Target, a phage tail assembly protein from Achromobacter: MSAKTITGKLSFGVEFDGQDHVEFELRLFTAGDNIAALMEVGPENGMRLSCAMLARALMRLGDIPKDALTYAFLAENLVDDDFDVLMLAQSELKKKLRLSSASSPTIGKPSPSLESTATASDVSGA

Starting minibinder: GDREIEAAMEIFRLLLDYYLKRYPPDRREEAINKAASSFRNNIELMLTSEETYREAMRRRDREVERLMREQ

This is the structural model for those sequences.
């Protein structure tokens, strides 16, 4: 069961040792990740802060060694479109967990199926 | 719950410390306001119920008001 992680593919991927890596597994941010990221990069740049949090929450990116998945590495190598993919994955995982707790059909209303199966962004995005 | 709120307030204290150290004393109000806005953006990055979010914002505002009076 992957209740607290989401997997997906980056649109462009990240090069490491001459190979492109696109497959990721990501867990939700925690307060500890947030505090650690604040201590590492400060609060002034939201993209840097998010990137530092992603470095901590990224469980896997292709075959890249976990120790190499640092803030500095991601900040230098993750293109803007792929940053958005990872942040969308965070949002999708939050929604999945919230819908899980709220999906009871107690009032007879249809479930929130009209999320239009907003798949994690297709990797062919610009 | 109360644990989520306490963690959020710990984050706010860190933001206050960060900005207050980097602004000159005559711009203390700007540092406090910057910390408050940074807190809102930061808390949105985490999984937070709407109730927890509103309570965190309430406590942030109370602390800001207290700090402004101490000047």
């Amino acid at each position: 069961m992957s209740a607290k992680t989401i997997t997906g593919k980056l649109s462009f991927g990240v090069e490491f040792d001459g190979q492109d890596h696109v497959e990721f597994e990501l867990r939700l941010f925690t307060a500890g990740d947030n505090i650690a990221a604040l201590m590492e990069v400060g609060p002034e740049n939201g993209m840097r802060l998010s990137c530092a949090m992603l470095a901590r929450a990224l469980m896997r990116l292709g075959d890249i060694p976990k120790d190499a998945l640092t803030y500095a590495f991601l900040a230098e190598n993750l293109v803007d479109d792929d940053f958005d993919v990872l942040m969308l994955a965070q949002s999708e995982l939050k929604k999945k967990l919230r819908l899980s707790s709220a999906s009871s059909p107690t009032i007879g209303k249809p479930s929130p199926s009209l999320e239009s199966t907003a798949t994690a962004s297709d990797v062919s995005g610009a | 719950g109360d644990r989520e709120i306490e963690a959020a307030m710990e984050i706010f204290r860190l933001l206050l410390d960060y900005y207050l150290k980097r602004y000159p004393p005559d711009r203390r109000e700007e540092a406090i306001n910057k910390a408050a806005s940074s807190f809102r953006n930061n808390i949105e990055l985490m999984l937070t119920s709407e109730e927890t979010y509103r309570e965190a914002m309430r406590r942030r505002d109370r602390e800001v008001e207290r700090l402004m009076r101490e000047q």

Structures and outcomes were computed rather than measured, each effect coming from a comparison of predicted interfaces.

## Design 1: Ala7 and Leu45

Isoleucine in place of the binder's Ala7, with tyrosine in place of Leu45, gave a large predicted loss against the starting design. Ala7 had only grazed target Ala31, while Leu45 had rested against target Met53 and made a backbone hydrogen bond to Lys94. The variant could not be placed reliably. Added bulk may have been responsible, but neither replacement was isolated.

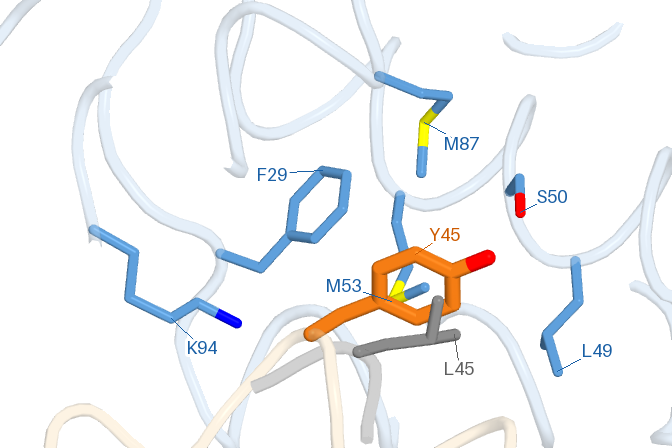
Tyrosine (orange) in place of Leu45 (gray), with target Phe29, Leu49, Met53 and Lys94 among the residues in blue. Here and below, any dashes link polar atoms that lie close in one sampled model; only those that persist from model to model count as bonds in the text.

## Design 2: Ile11 and Ser38

With leucine in place of Ile11 and alanine in place of Ser38, the design was much less likely to bind, by the model. Ile11 had lain against target Asn34 and Ile35, and Ser38 had brushed target Pro43. The new binding position was uncertain, so contacts could not show which replacement mattered.

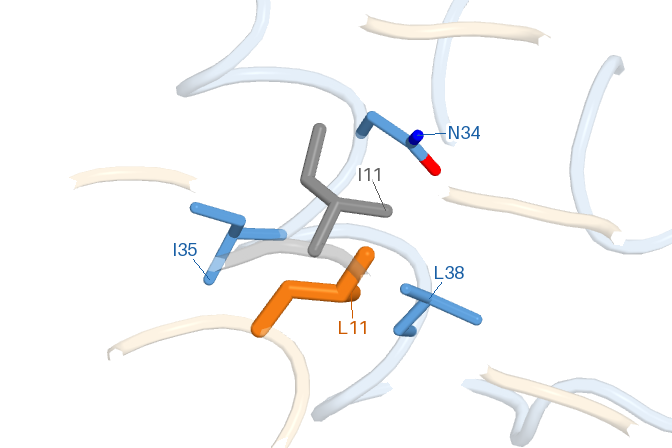
Leucine in place of Ile11, with target Asn34, Ile35 and Leu38.

## Design 3: Leu15

Aspartate in place of Leu15 was predicted to be very harmful. The leucine had covered target Leu38 and Pro43, and no dependable complex emerged without it. These nonpolar residues probably could not compensate a carboxylate for the water it would lose on burial.

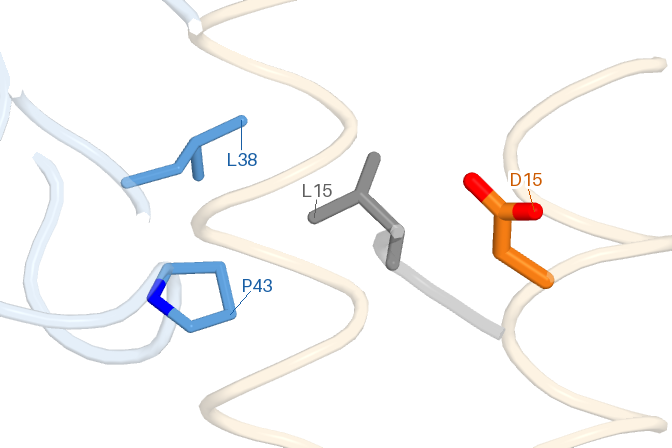
Aspartate in place of Leu15, overlaid on the earlier pose, with target Leu38 and Pro43.

## Design 4: Thr48

Proline in place of Thr48 produced a large predicted gain, and this design became the current lead. In the loop after the binder's second helix, the threonine's backbone hydrogen bond to target Arg98 gave way to a glancing contact.

The binder shifted, bringing Leu45 against target Leu49, Met46 against target Phe29 and Leu47 against target Gln90. Binder Glu44 and Leu45 lost their backbone bonds to target Lys94, and Met46 left target Ala31. Proline restricts backbone rotation and may have favored a loop shape that seated the neighboring nonpolar side chains better.

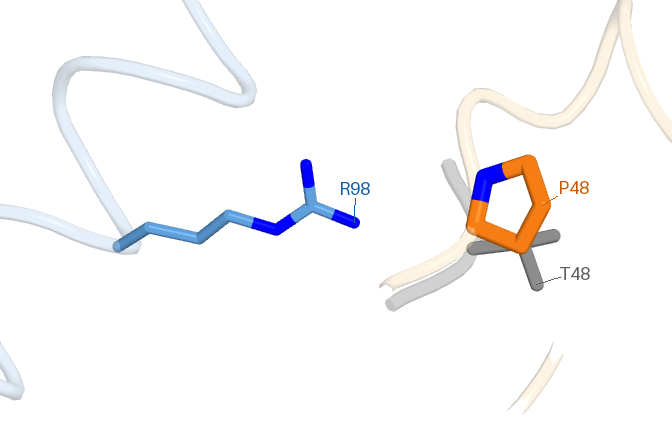
Proline in place of Thr48 near target Arg98, with the old binder overlaid on the new pose.

## Design 5: Tyr18 and Pro48

Predicted affinity fell sharply with phenylalanine in place of Tyr18 and arginine in place of Pro48. Lacking the hydroxyl, Phe18 lost the hydrogen bond to target Glu44 and lay against Gly42 and Pro43. Arg48 reached target Leu28 and restored the backbone bond to Arg98, but binder Leu45 left target Leu49, and Met46 left target Phe29 and Thr30. Either replacement could have caused the loss.

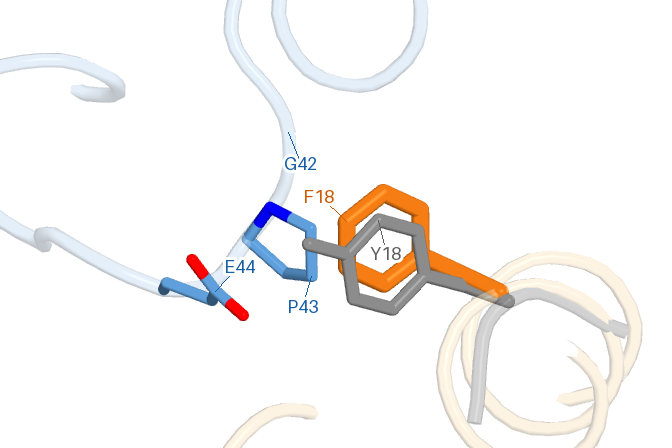
Phenylalanine in place of Tyr18, with target Gly42, Pro43 and Glu44.

## Design 6: Ser49

Valine in place of Ser49 made the modelled interface deteriorate severely. The serine had made only marginal contact with target Arg98, which did little to explain why the variant had no reliable placement. A branched side chain may have suited the loop's shape poorly.

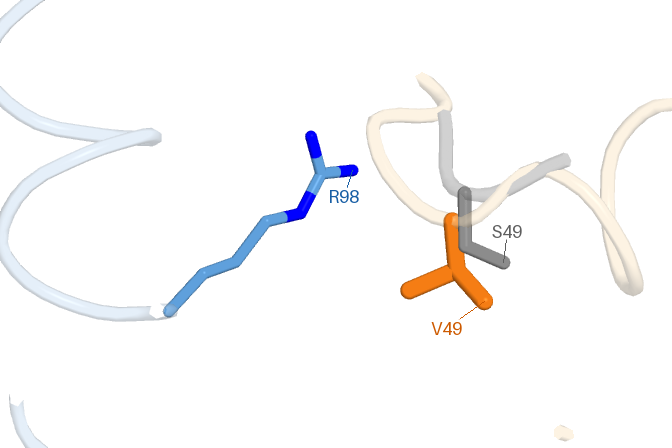
Valine in place of Ser49, overlaid on the earlier pose, with target Arg98.

## Design 7: Arg22

Threonine in place of Arg22 was predicted to be harmless, with no clear benefit, and was not carried forward. Neither side chain at this first-helix position engaged the target consistently, in keeping with the outcome.

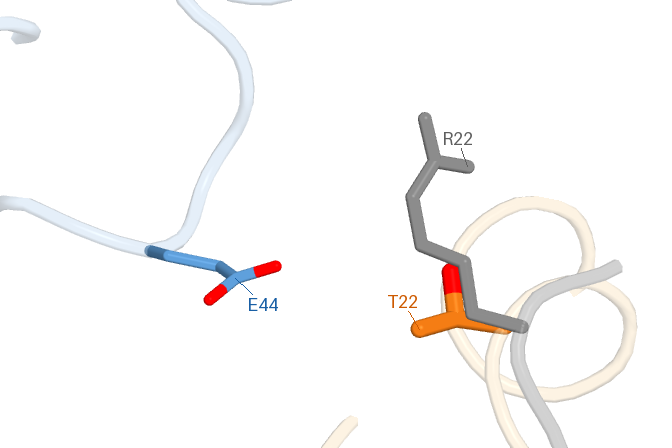
Threonine in place of Arg22, with target Glu44.

## Design 8: Asn41 and Met46

With lysine in place of Asn41 and leucine in place of Met46, predicted affinity rose, and both entered the current lead. Position 41 had no lasting target contact before or after. Leu46 kept the methionine's contacts with target Phe29 and Thr30 and added Ala31, giving up Asn34 and a backbone bond to Lys94.

Elsewhere, binder Asn42 settled against target Asn34 and Leu38, and binder Leu15 also met Leu38. Leucine may have allowed a closer fit, although its contribution was not separated from the lysine's.

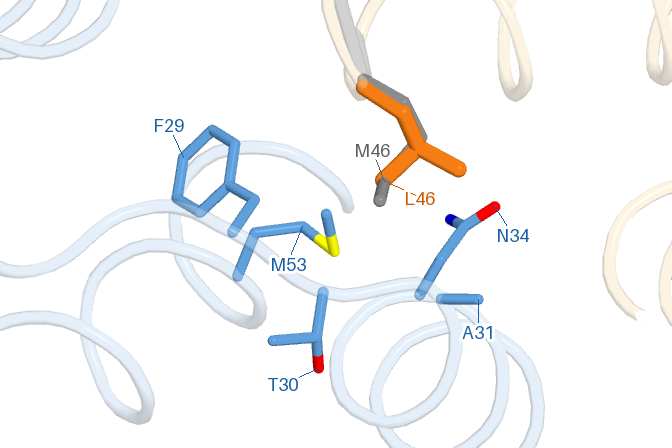
Leucine in place of Met46, with the old binder overlaid on the new pose beside target Phe29, Thr30, Ala31 and Asn34.

## Design 9: Leu45

Phenylalanine in place of Leu45 brought a large predicted loss. In the current lead, the leucine had lightly touched target Phe29, Leu49, Ser50 and Met53, whereas the variant found no convincing position. Together with the tyrosine in design 1, this suggested that the site accommodated an aromatic ring poorly.

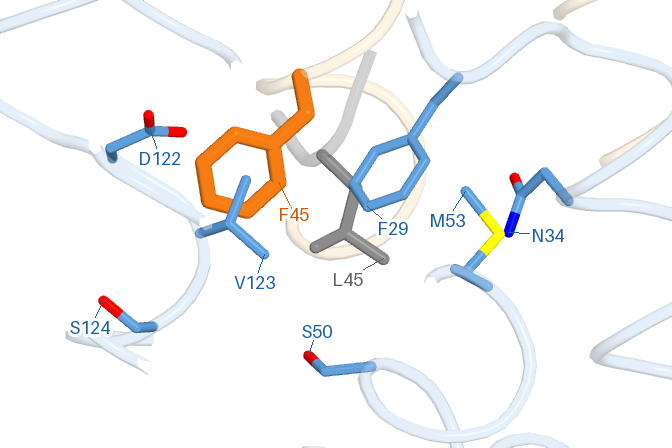
Phenylalanine in place of Leu45, overlaid on the earlier pose, with target residues including Phe29, Asn34, Ser50 and Met53.

## Design 10: Leu14

Asparagine in place of Leu14 left the design far less likely to bind, by the model. The leucine had leaned on target Ile35, and the variant's contacts could not be assigned with confidence. A polar amide was probably a poor partner for this hydrocarbon surface.

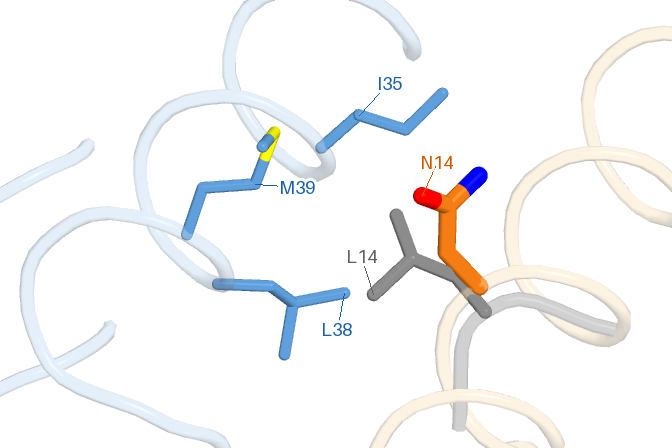
Asparagine in place of Leu14, with target Ile35, Leu38 and Met39.

## Design 11: Leu46

Glutamate in place of Leu46 was predicted to be strongly harmful. It kept contact with target Ala31 and formed hydrogen bonds to Asn34 and, through its backbone, Lys94, but lost Phe29 and Thr30. The packing gained by binder Leu15 and Asn42 in design 8 also disappeared. The new polar bonds apparently could not make up for the lost packing.

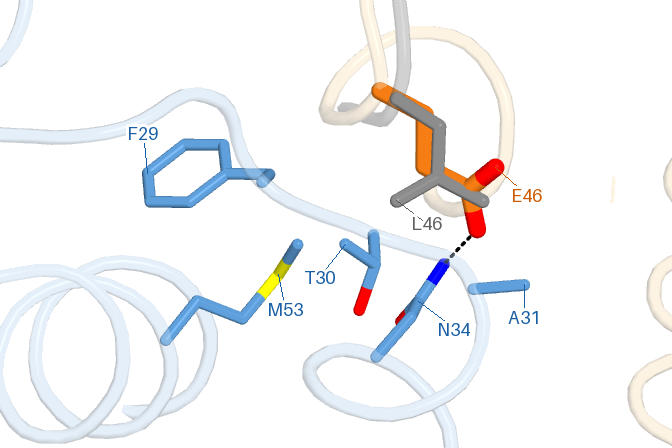
Glutamate in place of Leu46, with target Phe29, Thr30, Ala31 and Asn34.

## Design 12: Leu46 and Leu47

The modelled interface deteriorated greatly with aspartate in place of Leu46 and serine in place of Leu47. Asp46 exchanged contact with target Phe29, Thr30 and Ala31 for a hydrogen bond to Asn34 and a backbone bond to Lys94. Ser47 made a backbone bond to target Arg98 but lost the leucine's contacts with Gln90, Ser91 and Lys94. Binder Leu15 and Asn42 again lost packing. The pattern resembled design 11, though the two effects were not separable.

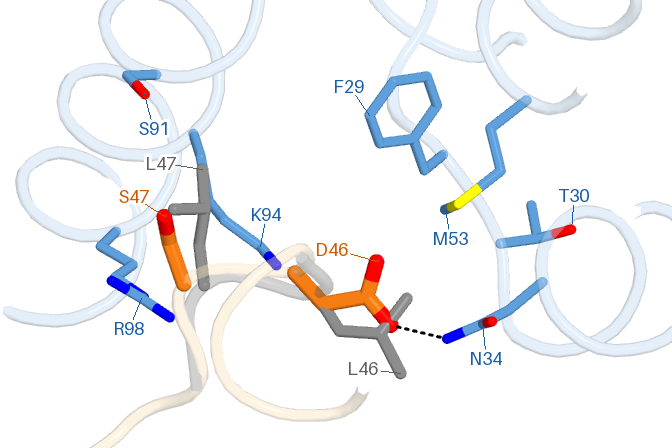
Aspartate and serine in place of Leu46 and Leu47, with target residues including Phe29, Asn34, Lys94 and Arg98.

## Design 13: Tyr18 and Glu50

Asparagine in place of Tyr18, combined with valine in place of Glu50, caused predicted affinity to fall steeply. Tyr18 had lain across target Pro43 and Glu44, hydrogen bonding to the latter, while Glu50, in the third helix, had no persistent target contact. The resulting complex was uncertain. Removal of the ring was a plausible cause, but an effect of the valine could not be excluded.

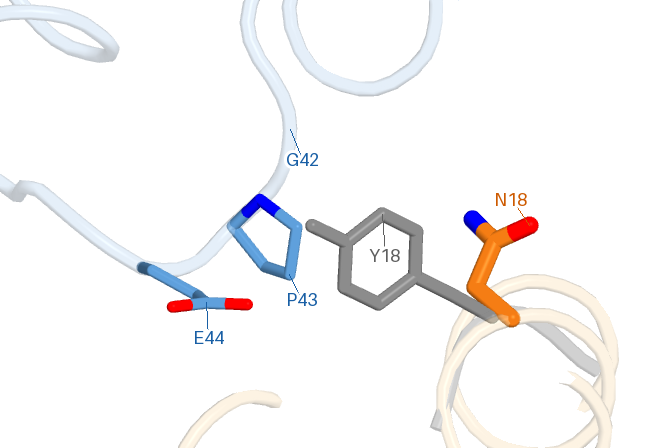
Asparagine in place of Tyr18, overlaid on the earlier pose, with target Gly42, Pro43 and Glu44.

## Design 14: Leu14 and Arg40

With valine in place of Leu14 and lysine in place of Arg40, the modelled interface improved, and both were retained in the current lead. Val14 kept the contact with target Ile35 and added Leu38, while neither residue at position 40 steadily met the target. Unlike the earlier asparagine, valine preserved a nonpolar surface, which may have helped, although the gain belonged to the pair.

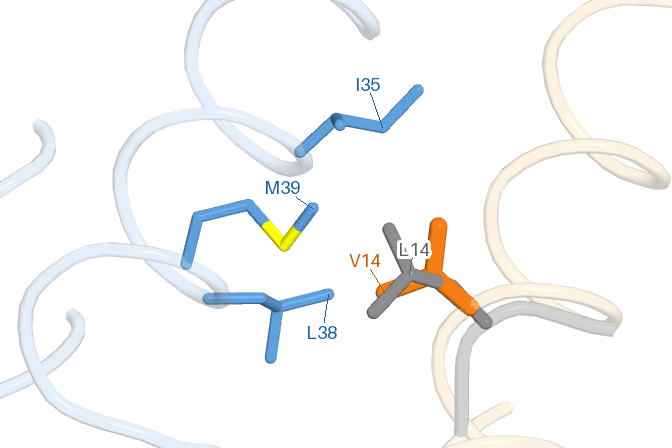
Valine in place of Leu14, with target Ile35, Leu38 and Met39.

## Design 15: Tyr19

Leucine in place of Tyr19 resulted in a large predicted loss. Both side chains contacted target Pro43. Binder Tyr18 even gained contact with target Gly42, and binder Asn42 a backbone bond to target Asn34, so the contacts did not explain the result.

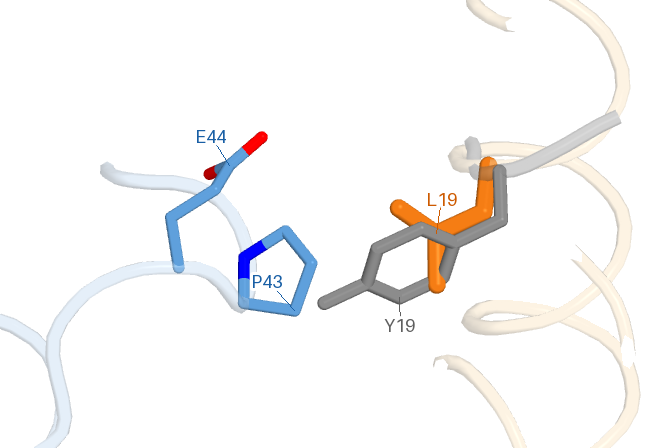
Leucine in place of Tyr19, with target Pro43 and Glu44.

## Design 16: Tyr18 and Arg22

Valine in place of Tyr18 and leucine in place of Arg22 were together predicted to be very harmful. Tyr18 had covered target Pro43 and Glu44, Arg22 had no regular target partner, and the variant's placement was unreliable. Since position 22 had tolerated threonine, losing the tyrosine seemed the likelier cause, though leucine there was never tested alone.

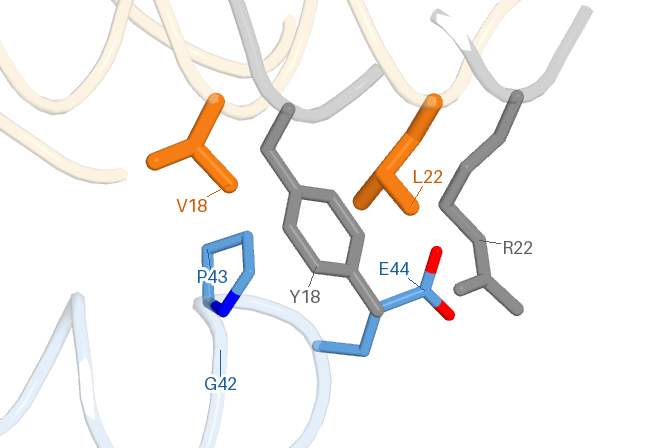
Valine and leucine in place of Tyr18 and Arg22, with target Gly42, Pro43 and Glu44.

## The resulting binder

Design 14 was the best overall and, by the model, far more likely to bind than the start. It carried the replacements Val14, Lys40, Lys41, Leu46 and Pro48.

Final sequence: GDREIEAAMEIFRVLLDYYLKRYPPDRREEAINKAASSFKKNIELLLPSEETYREAMRRRDREVERLMREQ

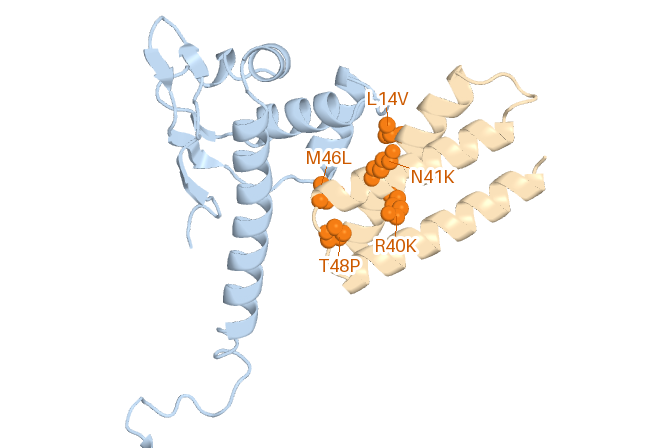
The final complex, with the target pale blue, the binder pale orange and the replaced side chains as orange spheres.

The predictions favored a nonpolar face on the binder's first helix, with Ile11, Val14 and Leu15 spanning target Ala31, Ile35, Leu38 and Pro43. Tyrosines were preferred at positions 18 and 19, beside the target's Pro43–Glu44 loop, as every design that replaced either fared much worse.

Further along the binder, Asn42 supplied a hydrogen bond to target Asn34, and the predictions favored three consecutive leucines: Leu45 against target Leu49, Leu46 against target Phe29 to Ala31, and Leu47 against target Gln90, Ser91 and Lys94. Backbone bonds to target Lys94 and Arg98 accompanied this packing, and the loop did best with proline at 48 and serine retained at 49.

The predictions disfavored asparagine at 14, acidic side chains at 15 and 46, aromatic rings at 45, and trading nonpolar packing for extra hydrogen bonds.